# Shaping a minibinder against ribonuclease VapC

The surface our binder covers is a mostly helical patch on an archaeal ribonuclease VapC, where aliphatic and aromatic side chains lie among acidic ones. Every structure here is predicted, and every verdict on binding is computed from those models rather than measured.

Here is the target: MTVPDRVVFDAEPLIAHADDEPGSAAVEEYLDAVAAGGARGYLSRVNRTEVRYAIARKYDRDTADEYLGWLTALGVESVDVEETWFEASEHVLAHNPALGDAFALATADRAGATLLVGGDDDYDAVESVPIERFRDGSA

And here is our 76-residue starting binder: MSDLLLSYFLKYLARRGEDLIERFAPFLVDEIDEFDDDKEAFVEFLSDFAEERGYSVSEEILESLYENALEARRRR

All changes are in the binder. We compare each mutant with the template, meaning the best design so far.

## 1. Positions 9 and 23

We begin with p.Phe9Met/p.Arg23Lys, and predicted affinity is essentially unchanged. One change swaps a ring for a flexible chain in the first helix, and the other preserves a positive charge in the second. Neither this mutant nor the starting binder can be placed reliably on the target, so we have no contacts to interpret. The starting binder remains the template.

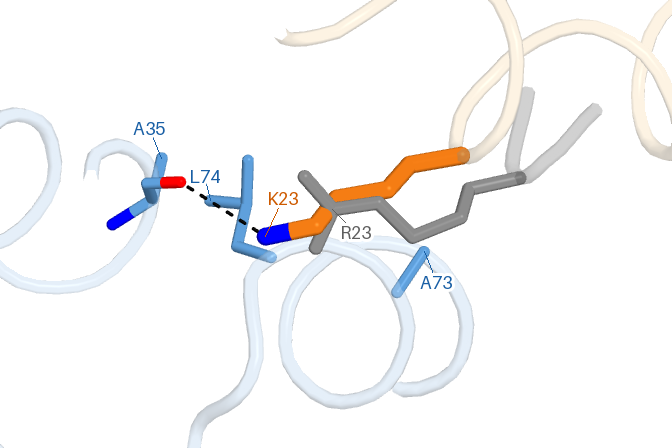
The p.Arg23Lys change near target Ala35, Ala73 and Leu74, with the old side chain gray, the new one orange and target residues blue. Dashes in these pictures mark polar contacts in a single prediction; the text follows the consensus of the predictions, so the two can differ.

## 2. Positions 8 and 12

With p.Tyr8Leu/p.Tyr12Met, the binder is predicted to bind more tightly. A credible binding arrangement now emerges: Leu8 rests against target His17 and Tyr67, while Met12 meets target Leu31, Trp70 and Leu74. Slimmer, nonpolar side chains may let the first helix settle onto this hydrophobic surface, though we cannot divide the credit between them. This becomes the template.

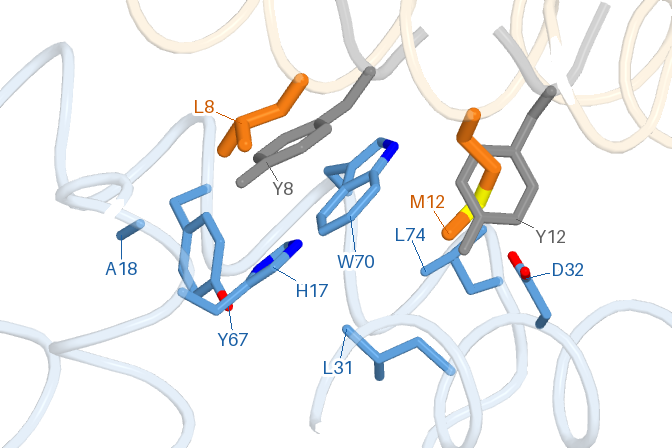
The p.Tyr8Leu/p.Tyr12Met changes with target His17, Leu31, Tyr67, Trp70 and Leu74.

## 3. Positions 4 and 27

The pair p.Leu4Trp/p.Phe27Thr is predicted to be harmful. In the template, Leu4 contacts target Ala18 and Tyr59, and Phe27 covers target Gly69, Trp70 and Ala73. The mutant no longer has a trustworthy placement. Tryptophan could be too bulky, or threonine too small and polar, or both. We keep the template.

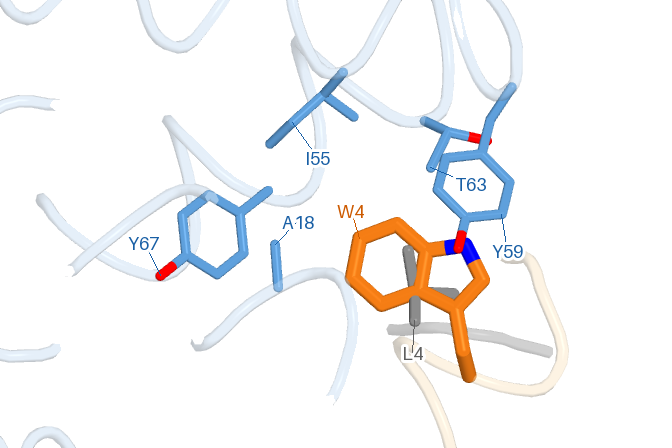
The p.Leu4Trp change among target Ala18, Tyr59, Thr63 and Tyr67.

## 4. Positions 1 and 9

Next comes p.Met1Pro/p.Phe9Val, and predicted affinity increases greatly. The binder's first residue only grazes target Glu66, before and after. Phe9 lay against target Trp70, whereas Val9 hardly reaches it, and binder Leu5 and Leu8 now engage that ring. Binder Leu20 also gains target Ala35, while the first helix gives up contacts with target His17, Tyr59 and, through Leu5, Tyr67.

Perhaps removing the phenyl ring lets the helix reseat, but the proline may contribute too. We carry both changes forward.

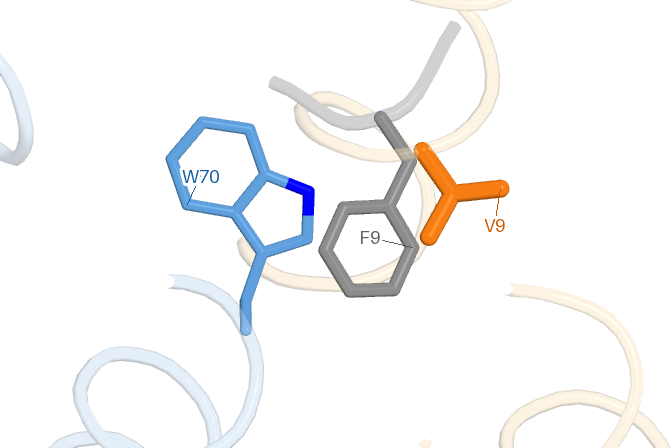
The p.Phe9Val change beside target Trp70.

## 5. Positions 4 and 27 again

The p.Leu4Ile/p.Phe27Asp mutant is predicted to bind much more weakly. Ile4 keeps target Thr63 but trades Ala18 for Tyr59. Asp27 finds no lasting partner where phenylalanine covered target Gly69, Trp70 and Ala73. A new salt bridge from binder Lys11 to target Asp20 evidently does not compensate. A carboxylate seems ill suited to that nonpolar patch, although the isoleucine may share the blame. The template stays.

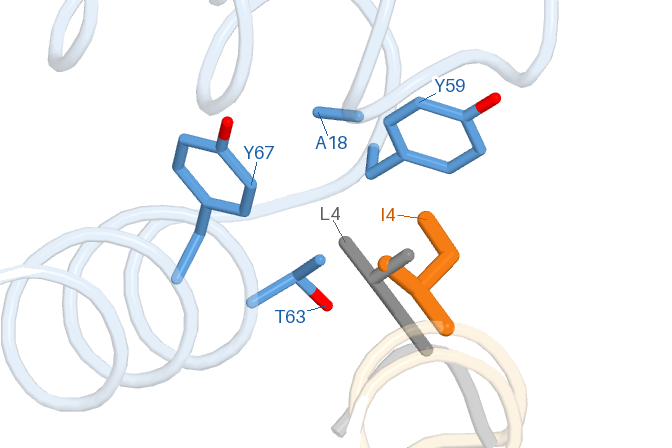
The p.Leu4Ile change with target Ala18, Tyr59, Thr63 and Tyr67.

## 6. Position 5

On its own, p.Leu5Met sharply decreases predicted affinity. Both side chains lie against target Glu66 and Trp70, so the contacts do not explain the loss. Leucine's branched shape may simply fit better, and we retain it.

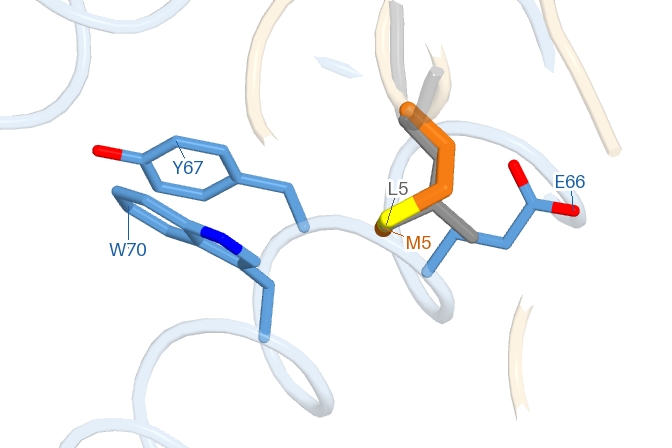
The p.Leu5Met change next to target Glu66, Tyr67 and Trp70.

## 7. Position 2

The change p.Ser2Asn is predicted to be very harmful. Ser2, just ahead of the first helix, hydrogen-bonds to target Glu66 through both backbone and side chain. Asn2 makes neither bond and only brushes the glutamate, although binder Lys11 gains a contact with target Glu28. Serine's short reach probably lets its hydroxyl and backbone engage the same carboxylate together. Serine stays.

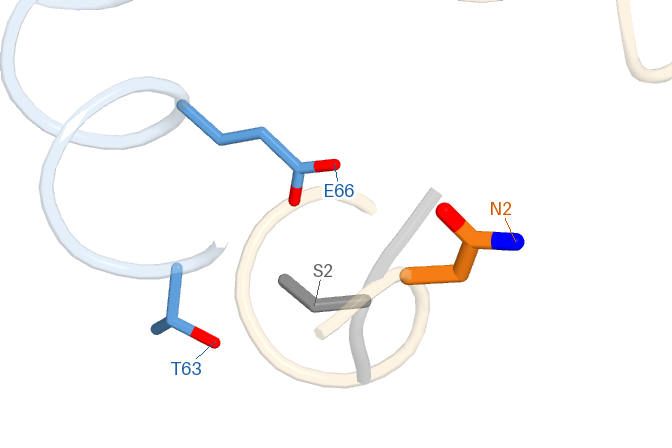
The p.Ser2Asn change near target Thr63 and Glu66.

## 8. Positions 2 and 20

For p.Ser2Gln/p.Leu20Val, predicted affinity decreases steeply. Gln2 loses both hydrogen bonds to target Glu66, and the shorter Val20 no longer reaches target Ala35. Binder Leu5 also leaves target Trp70, while binder Arg16 gains a salt bridge to target Asp32 and a contact with Ala36. The result fits a need for serine's compact geometry, but we cannot separate the valine's effect. We adopt neither change.

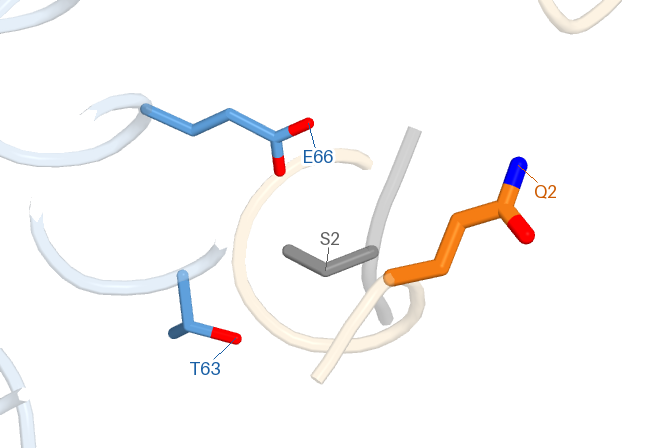
The p.Ser2Gln change beside target Thr63 and Glu66.

## 9. Position 8

Restoring the original residue with p.Leu8Tyr gives a mutant predicted to bind far more weakly. Leu8 sits against target Tyr67 and Trp70. Tyrosine keeps Trp70, loses Tyr67, reaches target His17 and Glu28, and hydrogen-bonds to target Ser24 and the His17 backbone.

That sounds attractive, but binder Leu4 loses target Thr63, and binder Met12 loses target Leu74. The larger ring apparently disturbs its neighbors' seating. Here the preference for leucine is isolated, and we keep it.

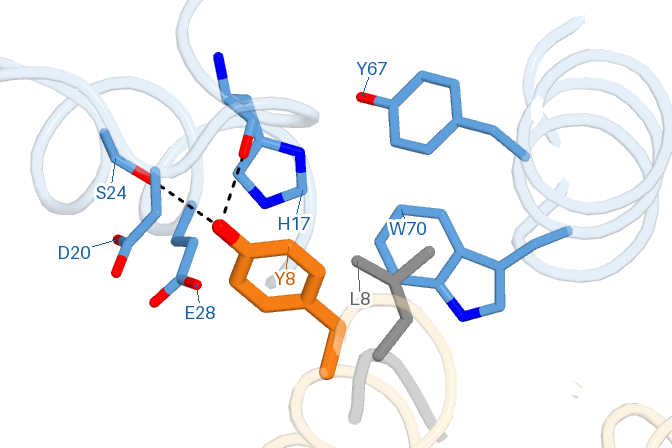
The p.Leu8Tyr change among target His17, Ser24, Glu28, Tyr67 and Trp70.

## 10. Position 27

With p.Phe27Leu, predicted affinity increases. Leucine preserves the second helix's contacts with target Gly69 and Trp70 but drops Ala73. Elsewhere, binder Arg16 gains target Ala36, and binder Leu5 loses target Trp70. These contacts offer no clear explanation, though a smaller hydrophobic side chain may sit more comfortably here. This is our new template.

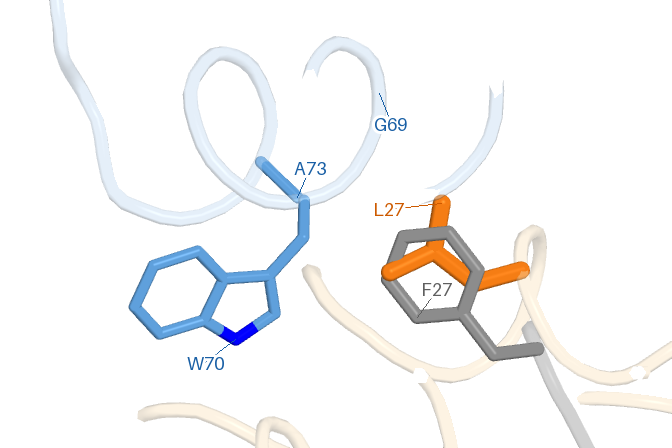
The p.Phe27Leu change facing target Gly69, Trp70 and Ala73.

## 11. Position 20

The p.Leu20Phe mutant is predicted to bind more weakly. Either residue touches target Ala35, but with phenylalanine, binder Met12 loses target Trp70 and Leu74, and binder Arg16 loses target Ala36. Extra bulk on the second helix may be lifting part of the first away. We stay with leucine.

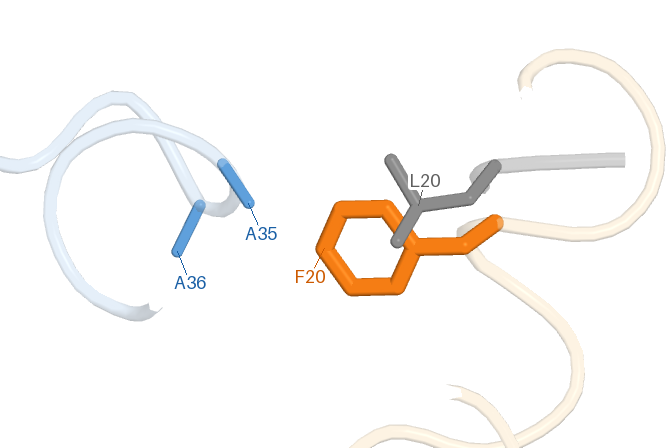
The p.Leu20Phe change beside target Ala35 and Ala36.

## 12. Positions 16 and 23

Together, p.Arg16Tyr/p.Arg23Ile are predicted to be strongly harmful. Tyr16 contacts target Asp32 where arginine touched Ala36. Arg23 hydrogen-bonded to the backbone of target Ala35 and Leu74; isoleucine lies against both, and Ala73, but its side chain cannot donate hydrogen bonds. Binder Leu5 regains target Trp70, and binder Leu4 loses target Ala18. The missing backbone bonds are a plausible cause, though not an isolated one. The template stands.

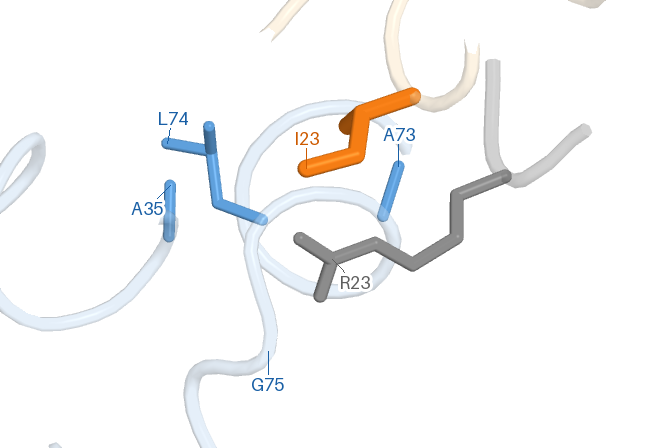
The p.Arg23Ile change with target Ala35, Ala73, Leu74 and Gly75.

## 13. Positions 8 and 27

Now take p.Leu8Val/p.Leu27Phe, for which predicted affinity falls a long way. Val8 still touches target Trp70, but trades Tyr67 for His17 and loses the backbone hydrogen bond that Leu8 makes to Trp70 in this template. Phe27 recovers target Ala73 as binder Phe24 loses it, and several other contacts shift.

We have already seen phenylalanine trail leucine at position 27. Valine may add to the cost by underfilling its site. Both leucines remain.

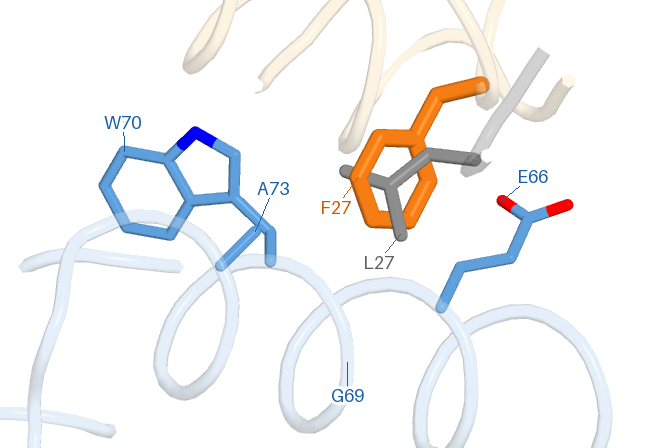
The p.Leu27Phe change near target Glu66, Gly69, Trp70 and Ala73.

## 14. Position 16

The single change p.Arg16His is predicted to be helpful. Arginine touched target Ala36, whereas histidine hydrogen-bonds to target Asp32 and nestles against it and Ala35. Binder Leu5 also returns to target Trp70. A compact ring able to donate a hydrogen bond seems to suit this acidic edge; the earlier tyrosine touched Asp32 without making that bond. We take this mutant as the template.

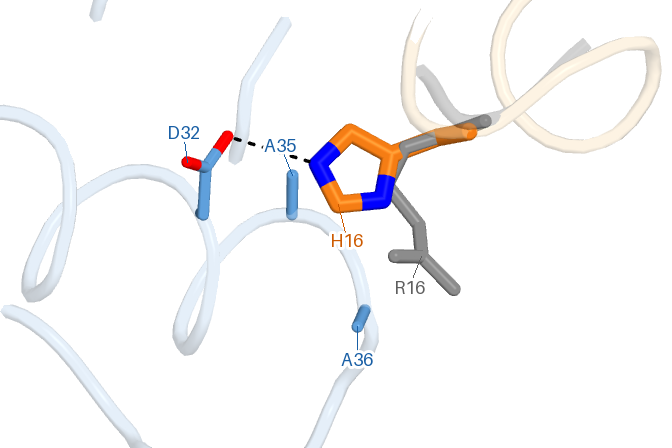
The p.Arg16His change with target Asp32, Ala35 and Ala36.

## 15. Position 5 again

With p.Leu5Glu, the binder is predicted to bind more weakly. Glu5 loses leucine's contact with target Trp70 and brings a negative charge close to target Glu66. Binder Leu4 also loses target Thr63. Repulsion probably contributes, but neutral methionine fared badly too, so leucine's shape may matter as well. We leave the template alone.

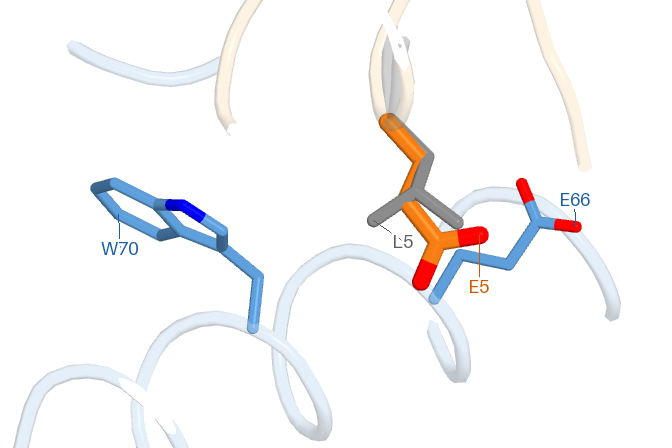
The p.Leu5Glu change beside target Glu66 and Trp70.

## 16. Positions 24 and 27

For p.Phe24Ile/p.Leu27Met, we see a large decrease in predicted affinity. Phe24 spans target Trp70, Ala73 and Leu74, while isoleucine reaches only Trp70. Met27 matches the current contacts of Leu27, with target Gly69, Trp70 and Ala73. In the first helix, Lys11, Met12 and His16 lose their packing against target Glu28, Asp32 and Ala35, respectively. Losing the broad ring may loosen the whole arrangement, although methionine could also be responsible. We keep neither change.

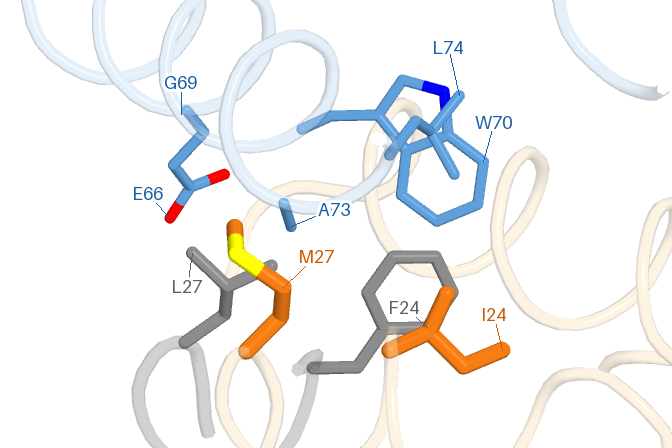
The p.Phe24Ile/p.Leu27Met changes with target Gly69, Trp70, Ala73 and Leu74.

## What this target wants

Our best design is mutant 14, carrying p.Met1Pro/p.Tyr8Leu/p.Phe9Val/p.Tyr12Met/p.Arg16His/p.Phe27Leu. It has a confidently modelled interface and is predicted to bind much more tightly than the starting binder.

Its sequence is: PSDLLLSLVLKMLARHGEDLIERFAPLLVDEIDEFDDDKEAFVEFLSDFAEERGYSVSEEILESLYENALEARRRR

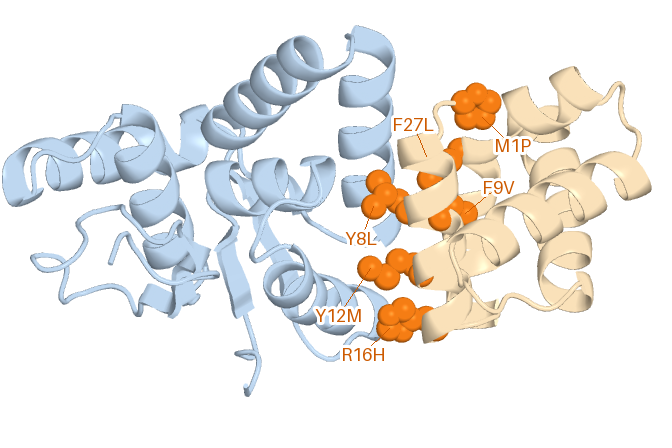
The final complex, with the target pale blue, the binder pale orange and side chains that differ from the start shown as orange spheres.

The predictions favor a hydrophobic cluster around target Trp70, built from binder Leu5, Leu8, Met12, Phe24 and Leu27 and flanked by Leu4 and Leu20. Single changes support leucine at positions 5, 8, 20 and 27. The case for Leu4, Met12 and Phe24, like that for Pro1 and Val9, comes from paired changes.

Around the cluster, they favor well-placed polar groups: binder Ser2 at target Glu66, His16 at target Asp32, and probably Arg23 at the backbone of target Ala35 and Leu74. Binder Lys11 forms a modelled salt bridge with target Glu28, and binder Arg15 with both Glu28 and Asp32, though neither was varied.

They disfavor aromatic rings at binder positions 8, 20 and 27, amides at 2, methionine or glutamate at 5, and probably small polar residues at 27. Above all, the predictions favor side chains whose size lets their neighbors keep their own hold on the target.